# Redesigning a nanobody against a *Campylobacter sputorum* DUF1722 domain-containing protein

Target: MNVLKPLLNSSKHIWGYFKKQAKSNEKNKFFFLLSEYKLSKIHNIEIFCFLEQLLIMYPNEYLQNTSIFDYYKKINKRDFGTKS

Starting nanobody, numbered sequentially along the chain: QVQLQESGGGLVQPGGSLRLSCAASGDISNLDIFGWYRQAPGHQRELVAVKDDDDDIYYTESVKGRFTISRDNARKMVYLQMNSLKPEDTAVYYCNASGDDDGGGGYDFKEYWGQGTQVTVSS

Folding the sequences together gives this model.
Amino acid sequence: MNVLKPLLNSSKHIWGYFKKQAKSNEKNKFFFLLSEYKLSKIHNIEIFCFLEQLLIMYPNEYLQNTSIFDYYKKINKRDFGTKS
Amino acid sequence: QVQLQESGGGLVQPGGSLRLSCAASGDISNLDIFGWYRQAPGHQRELVAVKDDDDDIYYTESVKGRFTISRDNARKMVYLQMNSLKPEDTAVYYCNASGDDDGGGGYDFKEYWGQGTQVTVSS
């Protein structure tokens, strides 16, 4: 029931899996997106989409075998709705 | 509960220098990203510099080579050394600290802001 809760709002924790492999421009993008989220200029879906792209470039078995990105996308679709 | 308090702002002429300080109080053991933001009149708040606990540092382009972020973990202090100041650096500067809330196995994001310190660069 609550198995997926631990990582839903902590993009920083997921970033930790890529931190040592990421190139300078990828680190810069993460810090920029995190800052935009802190400033309420974006929703955290943009951070998780970026992290999902990193997972393609830097495969990680733990992250590939969890449904955290799928659950996160489902929640954010409900939050965003179809309005803009 | 964490509180952040900035100091060191003031009026300075173009080309001058200021050192901003951010004192943290409370339990900061789970906070690992510290940074400085600024807000100029009529503009949205923007990132200036951020430093994490692995010594990765990011600066916004307009301050690279002029500003330096640093930490003193023993004193719970974060600093921003600002050199070669320009009128466009005029803003309220805010300290920010963030990290994971792992005190119970949770993964909530914790974030704290200071109240800000005014920096004015004018001749």
């Amino acid at each position: 029931m609550n198995v997926l809760k631990p990582l839903l709002n902590s993009s920083k924790h997921i970033w930790g899996y890529f931190k040592k492999q990421a190139k300078s421009n990828e680190k810069n993008k993460f810090f920029f997106l995190l800052s935009e989220y802190k400033l309420s200029k974006i929703h955290n879906i943009e951070i998780f989409c970026f992290l999902e792209q990193l997972l393609i470039m830097y495969p990680n078995e733990y992250l590939q075998n969890t449904s955290i990105f799928d659950y996160y996308k489902k929640i954010n679709k409900r939050d965003f709705g179809t309005k803009s | 509960q964490v509180q952040l308090q900035e100091s060191g702002g003031g009026l300075v002429q173009p080309g001058g220098s200021l050192r901003l300080s951010c004192a943290a109080s409370g339990d900061i053991s789970n906070l690992d990203i510290f940074g400085w933001y600024r807000q100029a009149p009529g503009h949205q708040r923007e990132l200036v510099a951020v430093k994490d606990d692995d010594d990765d540092i990011y600066y916004t382009e307009s301050v690279k080579g002029r500003f330096t972020i640093s930490r003193d973990n023993a004193r719970k202090m974060v600093y921003l050394q600002m050199n070669s100041l320009k009128p466009e650096d005029t803003a309220v500067y805010y300290c920010n600290a963030s990290g994971d809330d792992d005190g119970g196995g949770g993964y909530d994001f914790k974030e704290y802001w200071g109240q800000g310190t005014q920096v004015t660069v004018s001749s």

Every structure and binding effect described here is a computational prediction, not a measurement.

## Trial 1: I to P at position 33, Y to W at position 58

The binder's I33, in CDR1, rests against target K12, while Y58, in CDR2, lies against target N28 and F31. This pair of changes is predicted to hurt binding relative to the parent, here the starting design. No reliable pose emerges. Proline may distort the loop, or tryptophan may be too bulky.

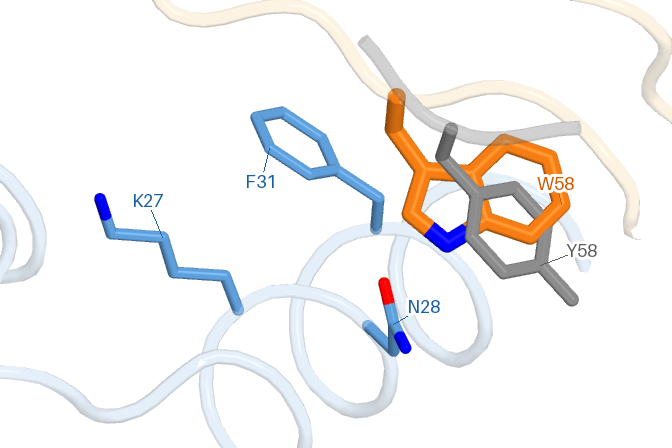
Y to W at position 58 near target K27, N28 and F31, with the old side chain gray, the new one orange and the target blue. Each close-up shows one of several predicted models, with close polar atoms joined by dashes; the text follows the consensus of the predictions, so the two can differ.

## Trial 2: N to F at position 96, G to V at position 106

In CDR3, N96 hydrogen bonds to target K38, and G106 has no lasting contact. The changes appear detrimental to predicted binding, and the binder's placement becomes uncertain. Phenylalanine cannot keep the hydrogen bond, and valine may restrict a flexible loop, so either could be responsible.

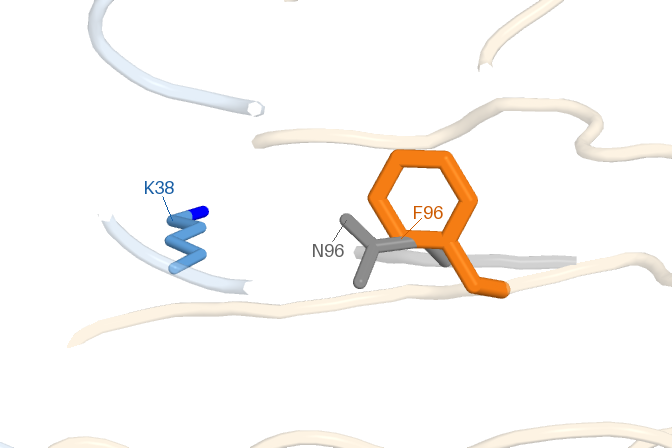
N to F at position 96 beside target K38.

## Trial 3: D to R at position 52, D to E at position 108

The binder's D52 forms a salt bridge with target K19 and leans on F31, whereas D108 has no consistent partner. Predicted affinity is lower than the parent's. The model cannot place the variant with confidence, plausibly because arginine brings a positive charge up to a lysine.

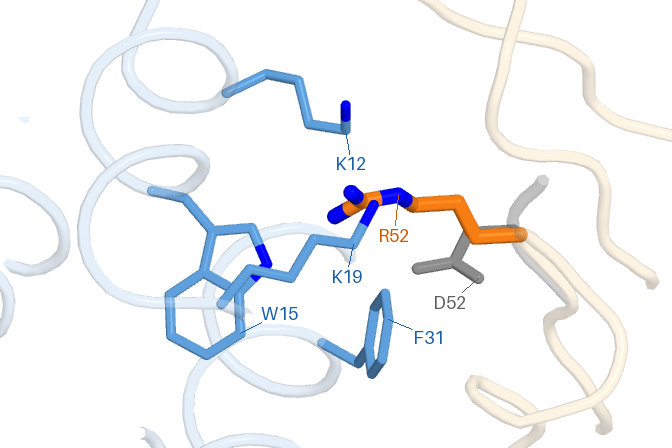
D to R at position 52, overlaid on the parent's pose, near target K12, W15, K19 and F31.

## Trial 4: D to N at position 32, S to N at position 98

The binder's D32 pairs with target K12, and S98 hydrogen bonds to target K38. Two asparagines here are expected to lower affinity. There is no dependable pose to inspect, though neither amide can form a salt bridge with these lysines.

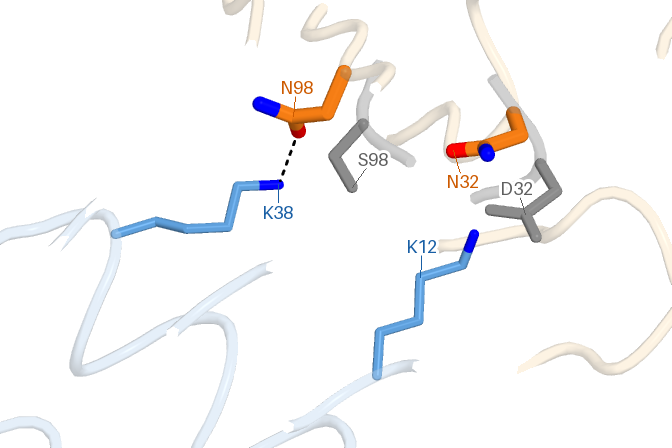
S to N at position 98 and D to N at position 32, with target K12 and K38.

## Trial 5: D to S at position 52, G to R at position 106

Consider again the binder's D52, which meets target K19 and F31, and G106, which has no regular partner. Replacing them is predicted to hurt binding. The pose is unresolved, but losing an acid and adding a base probably both sit badly with a lysine-rich surface.

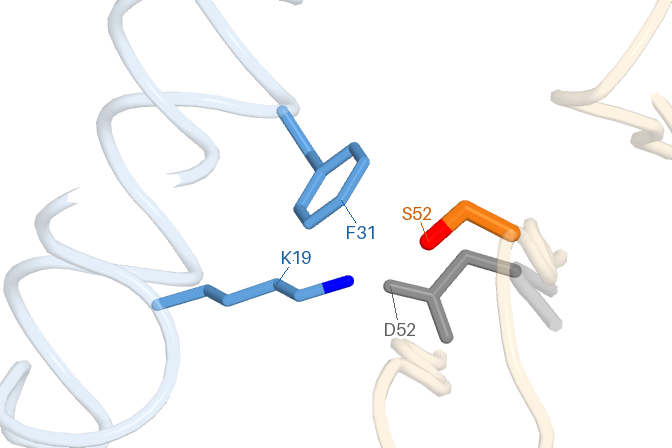
D to S at position 52 near target K19 and F31.

## Trial 6: S to D at position 98, F to Y at position 109

The binder's S98 hydrogen bonds to target K38, and F109 sits against target L34 and K38. The changes appear beneficial to predicted binding, and this variant becomes the parent.

D98 forms salt bridges with both K12 and K38, while Y109 shifts to target K5, L8 and N9. Binder Y37 loses its hydrogen bond to target S35, and Y107 leaves target L7. A carboxylate between two lysines is the likeliest gain, although the tyrosine may contribute.

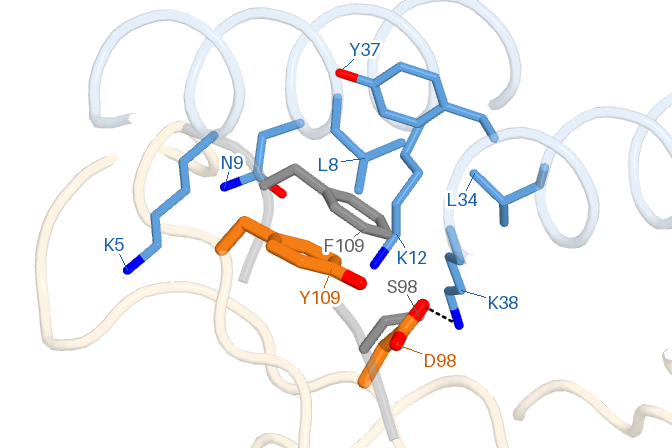
F to Y at position 109 and S to D at position 98, among target K5, L8, N9, K12, L34, Y37 and K38.

## Trial 7: D to Q at position 54, D to K at position 98

The binder's D54 packs and pairs with target K19, and D98 bridges target K12 and K38. Predicted affinity falls far below the parent's, and no credible pose remains. Both changes remove salt bridges, and the new lysine would probably be repelled by its two neighbors.

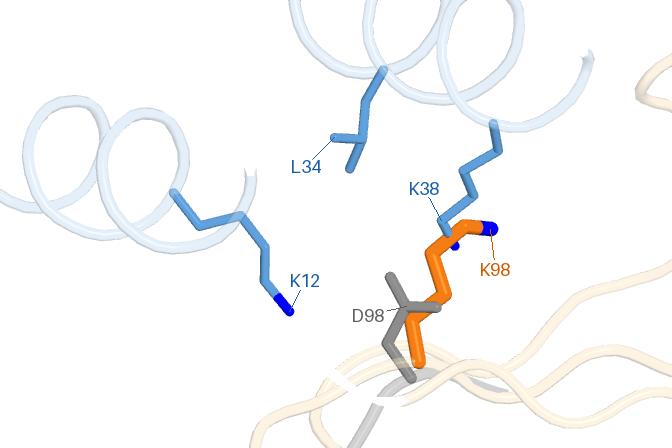
D to K at position 98, overlaid on the parent's pose, near target K12, L34 and K38.

## Trial 8: D to N at position 52, Y to K at position 107

The binder's D52 contacts target K19 and F31, while Y107 now makes a backbone hydrogen bond to target N9. These changes are expected to lower affinity.

N52 only grazes F31, and K107 hardly reaches N9. Binder D54 stops packing against K19, although binder Y37 regains its bond to S35. The lost salt bridge and added positive charge are both plausible costs.

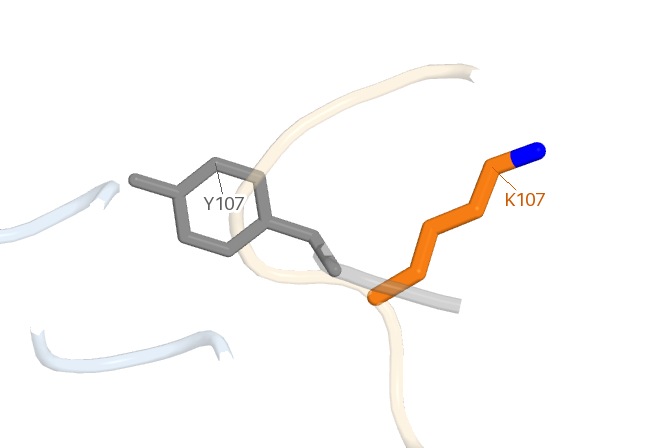
Y to K at position 107, with the parent overlaid on the new pose and no target residue close enough to draw.

## Trial 9: D to Y at position 56, Y to R at position 107

Now take the binder's D56, which lies against target K27 and F31 and pairs with K27, along with Y107, whose backbone bonds to target N9. Predicted binding hardly changes, so the parent stays.

Y56 keeps the packing and hydrogen bonds to target N28, while R107 just brushes N9. Binder I33 gains contact with target K12, and D52 loses its bridge to K19. The new contacts may offset the lost charge pairs.

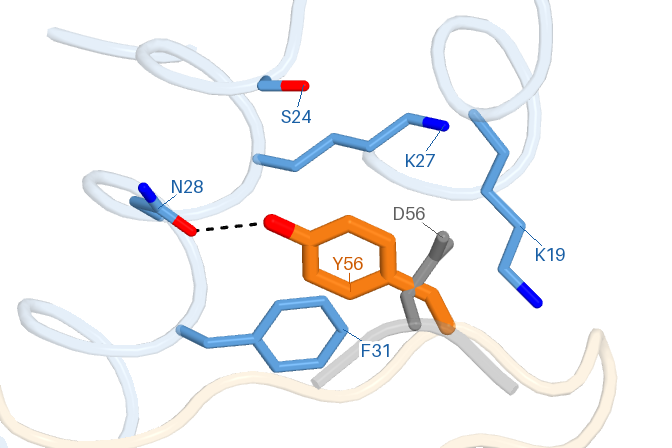
D to Y at position 56 near target K19, S24, K27, N28 and F31.

## Trial 10: Y to Q at position 58, Y to M at position 109

The binder's Y58 covers target N28, F31 and F32, and Y109 meets target K5, L8 and N9. The changes appear detrimental to predicted binding.

Q58 keeps F31 and hydrogen bonds to the backbone of F32, while M109 retains only L8. Binder R45 loses its backbone bond to target K41, D98 its bridge to K12, and W113 its contact with L39. Losing both rings may loosen the whole fit.

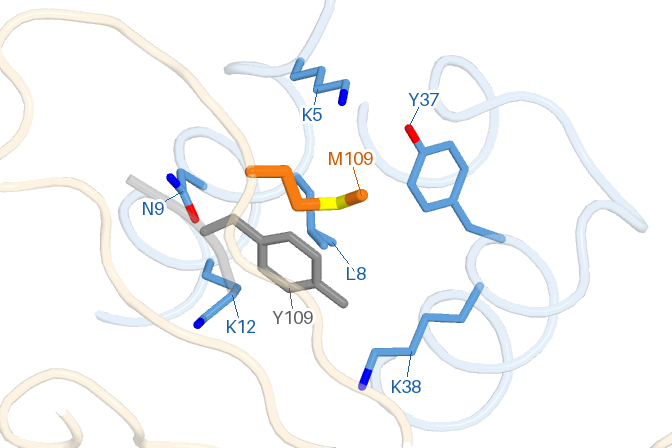
Y to M at position 109 among target K5, L8, N9, K12, Y37 and K38.

## Trial 11: D to L at position 98, Y to K at position 107

The binder's D98 holds target K12 and K38, and Y107 bonds through its backbone to target N9. Predicted affinity is much lower than the parent's, with no trustworthy pose. K107 also featured in the milder loss of trial 8, which points toward leucine, a side chain with nothing to offer two positive charges.

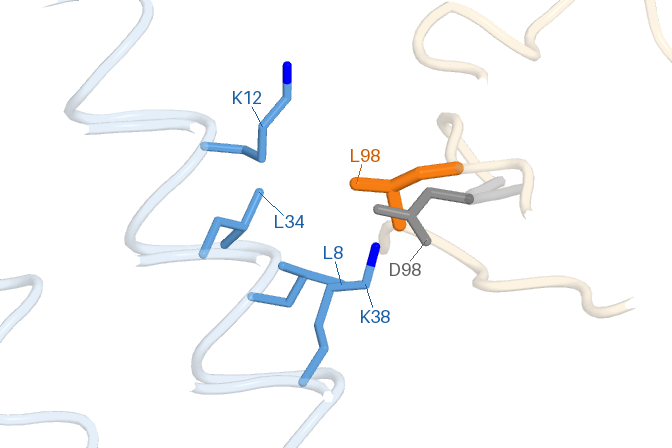
D to L at position 98 near target L8, K12, L34 and K38.

## Trial 12: D to R at position 98, G to R at position 99

Next to the binder's D98, with its bridges to target K12 and K38, G99 has no stable contact. Two arginines here are expected to lower affinity sharply. The pose is again uncertain, and repulsion from the lysines is a likely cause.

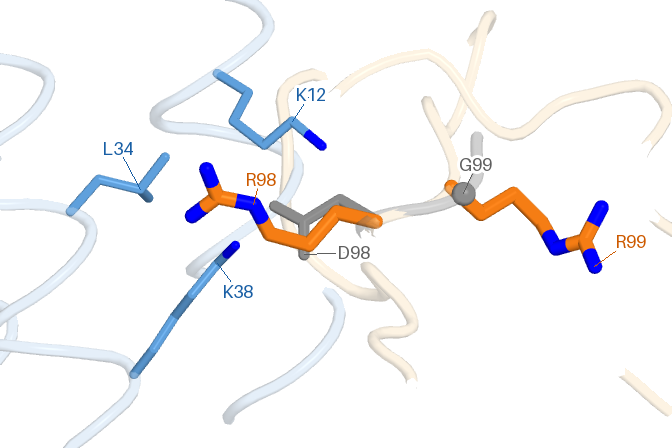
D to R at position 98 and G to R at position 99, overlaid on the parent's pose, near target K12, L34 and K38.

## Trial 13: I to V at position 57, Y to V at position 109

Let's look at the binder's I57, which skims target N28, and Y109, which rests on target K5, L8 and N9. Predicted binding is about the same, and neither change is kept.

V57 still skims N28, V109 keeps L8 and N9, and binder I33 picks up target K12. The ring at 109 seems dispensable.

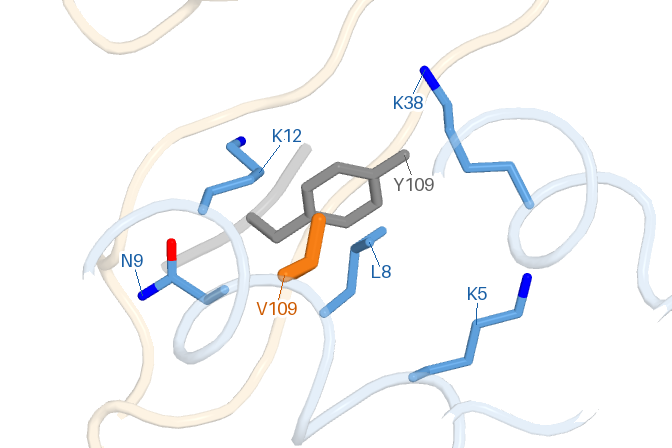
Y to V at position 109 near target K5, L8, N9, K12 and K38.

## Trial 14: D to S at position 32, Y to T at position 109

The binder's D32 pairs with target K12, and Y109 contacts target K5, L8 and N9. The changes appear inconsequential for predicted binding, leaving the parent in place.

S32 has only a glancing contact with K12, and T109 has no steady partner. The contacts do not explain this tolerance, though D98 may be enough to satisfy K12.

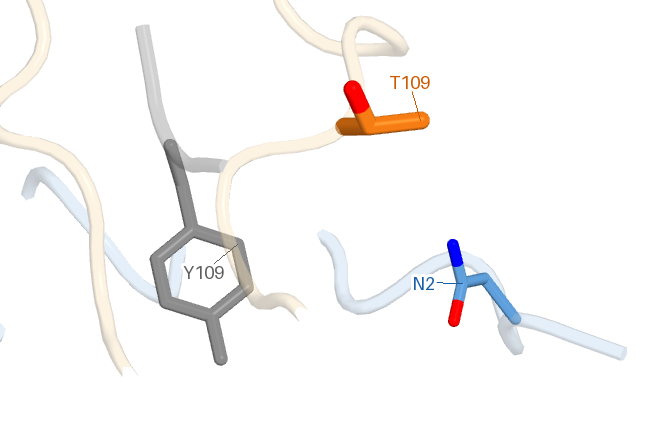
Y to T at position 109, with the parent overlaid on the new pose, near target N2.

## Trial 15: D to Q at position 53, N to L at position 96

The binder's D53 pairs with target K19, and N96 hydrogen bonds to target K38. Predicted affinity is similar to that of the parent, which is retained.

Q53 loses contact, and L96 scarcely meets K38. Binder I33 gains target K12 and binder Y37 bonds to S35, while D52 leaves F31. Both K19 and K38 have other acidic partners, which may cushion the losses.

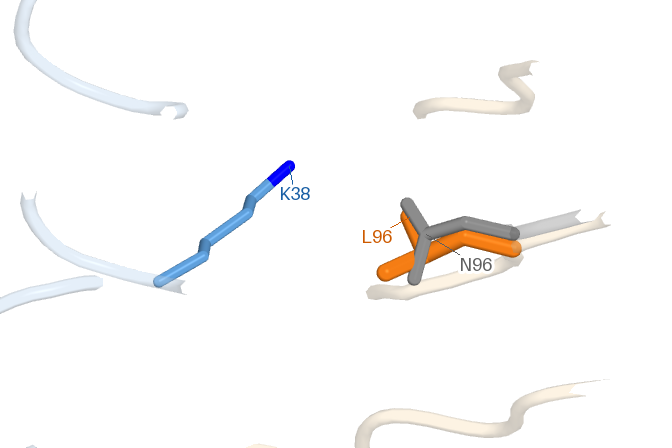
N to L at position 96 beside target K38.

## Trial 16: Y to D at position 107, K to L at position 110

The binder's Y107 makes a backbone bond to target N9, while K110 has no regular contact. These changes are expected to raise affinity, and both pass into the new parent.

Neither new residue touches the target consistently. Instead, binder I33 settles against target K12, binder Y37 hydrogen bonds to K38, and D98 packs against K38. The direct contacts give no explanation, but a more negative CDR3 may suit this positive surface.

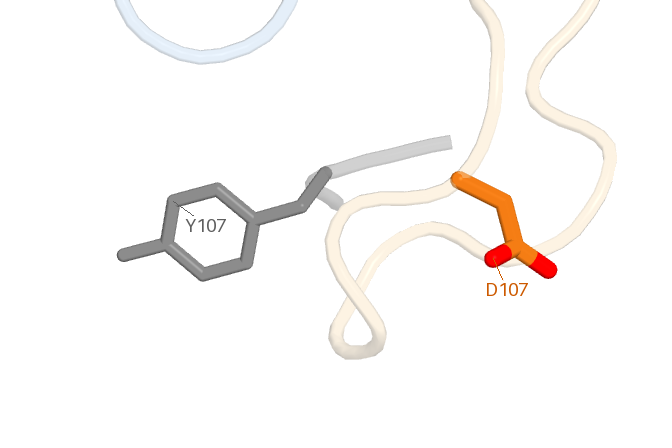
Y to D at position 107, with the parent overlaid on the new pose and no target residue close enough to draw.

## Trial 17: G to N at position 99, L to Q at position 110

Consider the binder's G99, which lightly touches target N9, and L110, which has no lasting partner. Changing them is predicted to hurt binding.

N99 makes a backbone bond to target K12, and Q110 stays out of contact. Binder E111 gains packing against K38 but loses a salt bridge to K5, Y109 also leaves K5, and binder Y37 loses its bond to K38. The loop may have shifted away from the target's N-terminal segment.

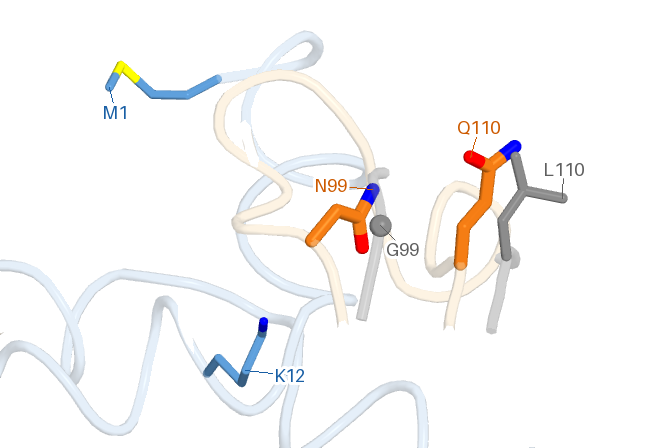
G to N at position 99 and L to Q at position 110, with target M1 and K12.

## Trial 18: Y to D at position 109, L to F at position 110

The binder's Y109 lies against target K5, L8 and N9, while L110 makes no steady contact. The changes appear beneficial to predicted binding, and both are kept.

D109 bonds backbone to backbone with K5, hydrogen bonds to the backbones of L8 and N9, and packs against L8. F110 covers target N2, V3 and L4, and binder E111 adds a backbone pairing with V3. Binder D98 gains packing against K12, and binder Y37 switches from K38 to S35.

CDR3 now appears to pair with the target's N-terminal strand. Aspartate suits exposed backbone NH groups and phenylalanine suits nonpolar side chains, but their separate contributions are unknown.

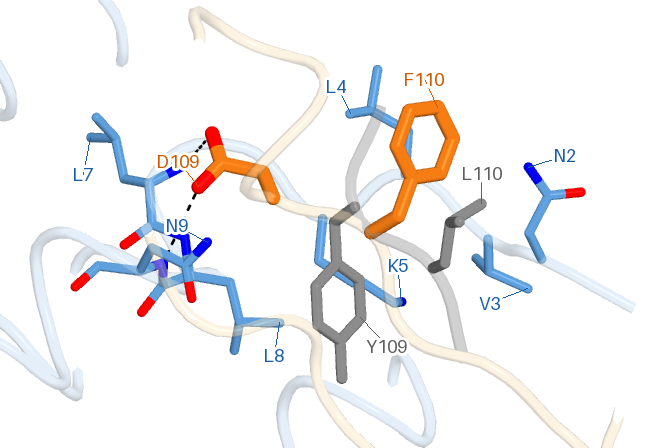
Y to D at position 109 and L to F at position 110, along target N2, V3, L4, K5, L7, L8 and N9.

## What this target wants from a binder

The best design comes from trial 18 and carries D98, D107, D109 and F110. It is predicted to bind far better than the starting nanobody, with moderate confidence in the modelled interface.

Final sequence: QVQLQESGGGLVQPGGSLRLSCAASGDISNLDIFGWYRQAPGHQRELVAVKDDDDDIYYTESVKGRFTISRDNARKMVYLQMNSLKPEDTAVYYCNADGDDDGGGGDDDFEYWGQGTQVTVSS

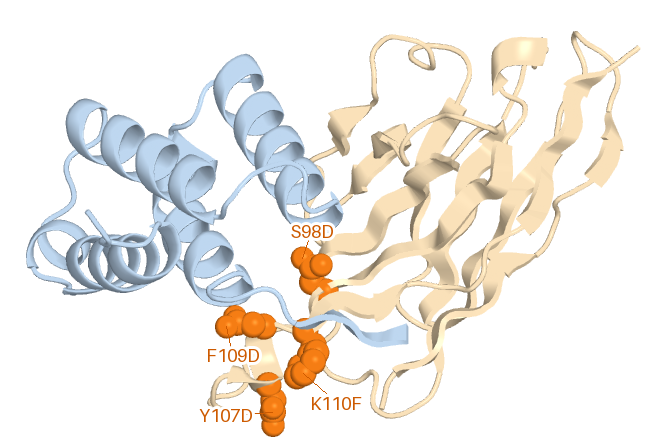
The final complex, with the target pale blue, the binder pale orange and the side chains that differ from the start as orange spheres.

The predictions favor acids facing the target's lysines. The clearest case is binder D98 between target K12 and K38, since every variant replacing it fares far worse. Keeping D52 near target K19 also looks favorable, while the acids at 32, 53 and 56 seem more negotiable. All of this rests on paired changes.

They also favor a CDR3 that lies along the target's N-terminus, with aspartate at 109 accepting backbone hydrogen bonds, a large nonpolar side chain at 110, and backbone pairing from E111 and W113. Binder V50 and Y58 supply packing against target F31, while framework Y37, R45 and W113 cover target L39.

The predictions argue against a basic or nonpolar residue at 98, against giving up the acid at 52, and generally against adding positive charge near this lysine-rich face.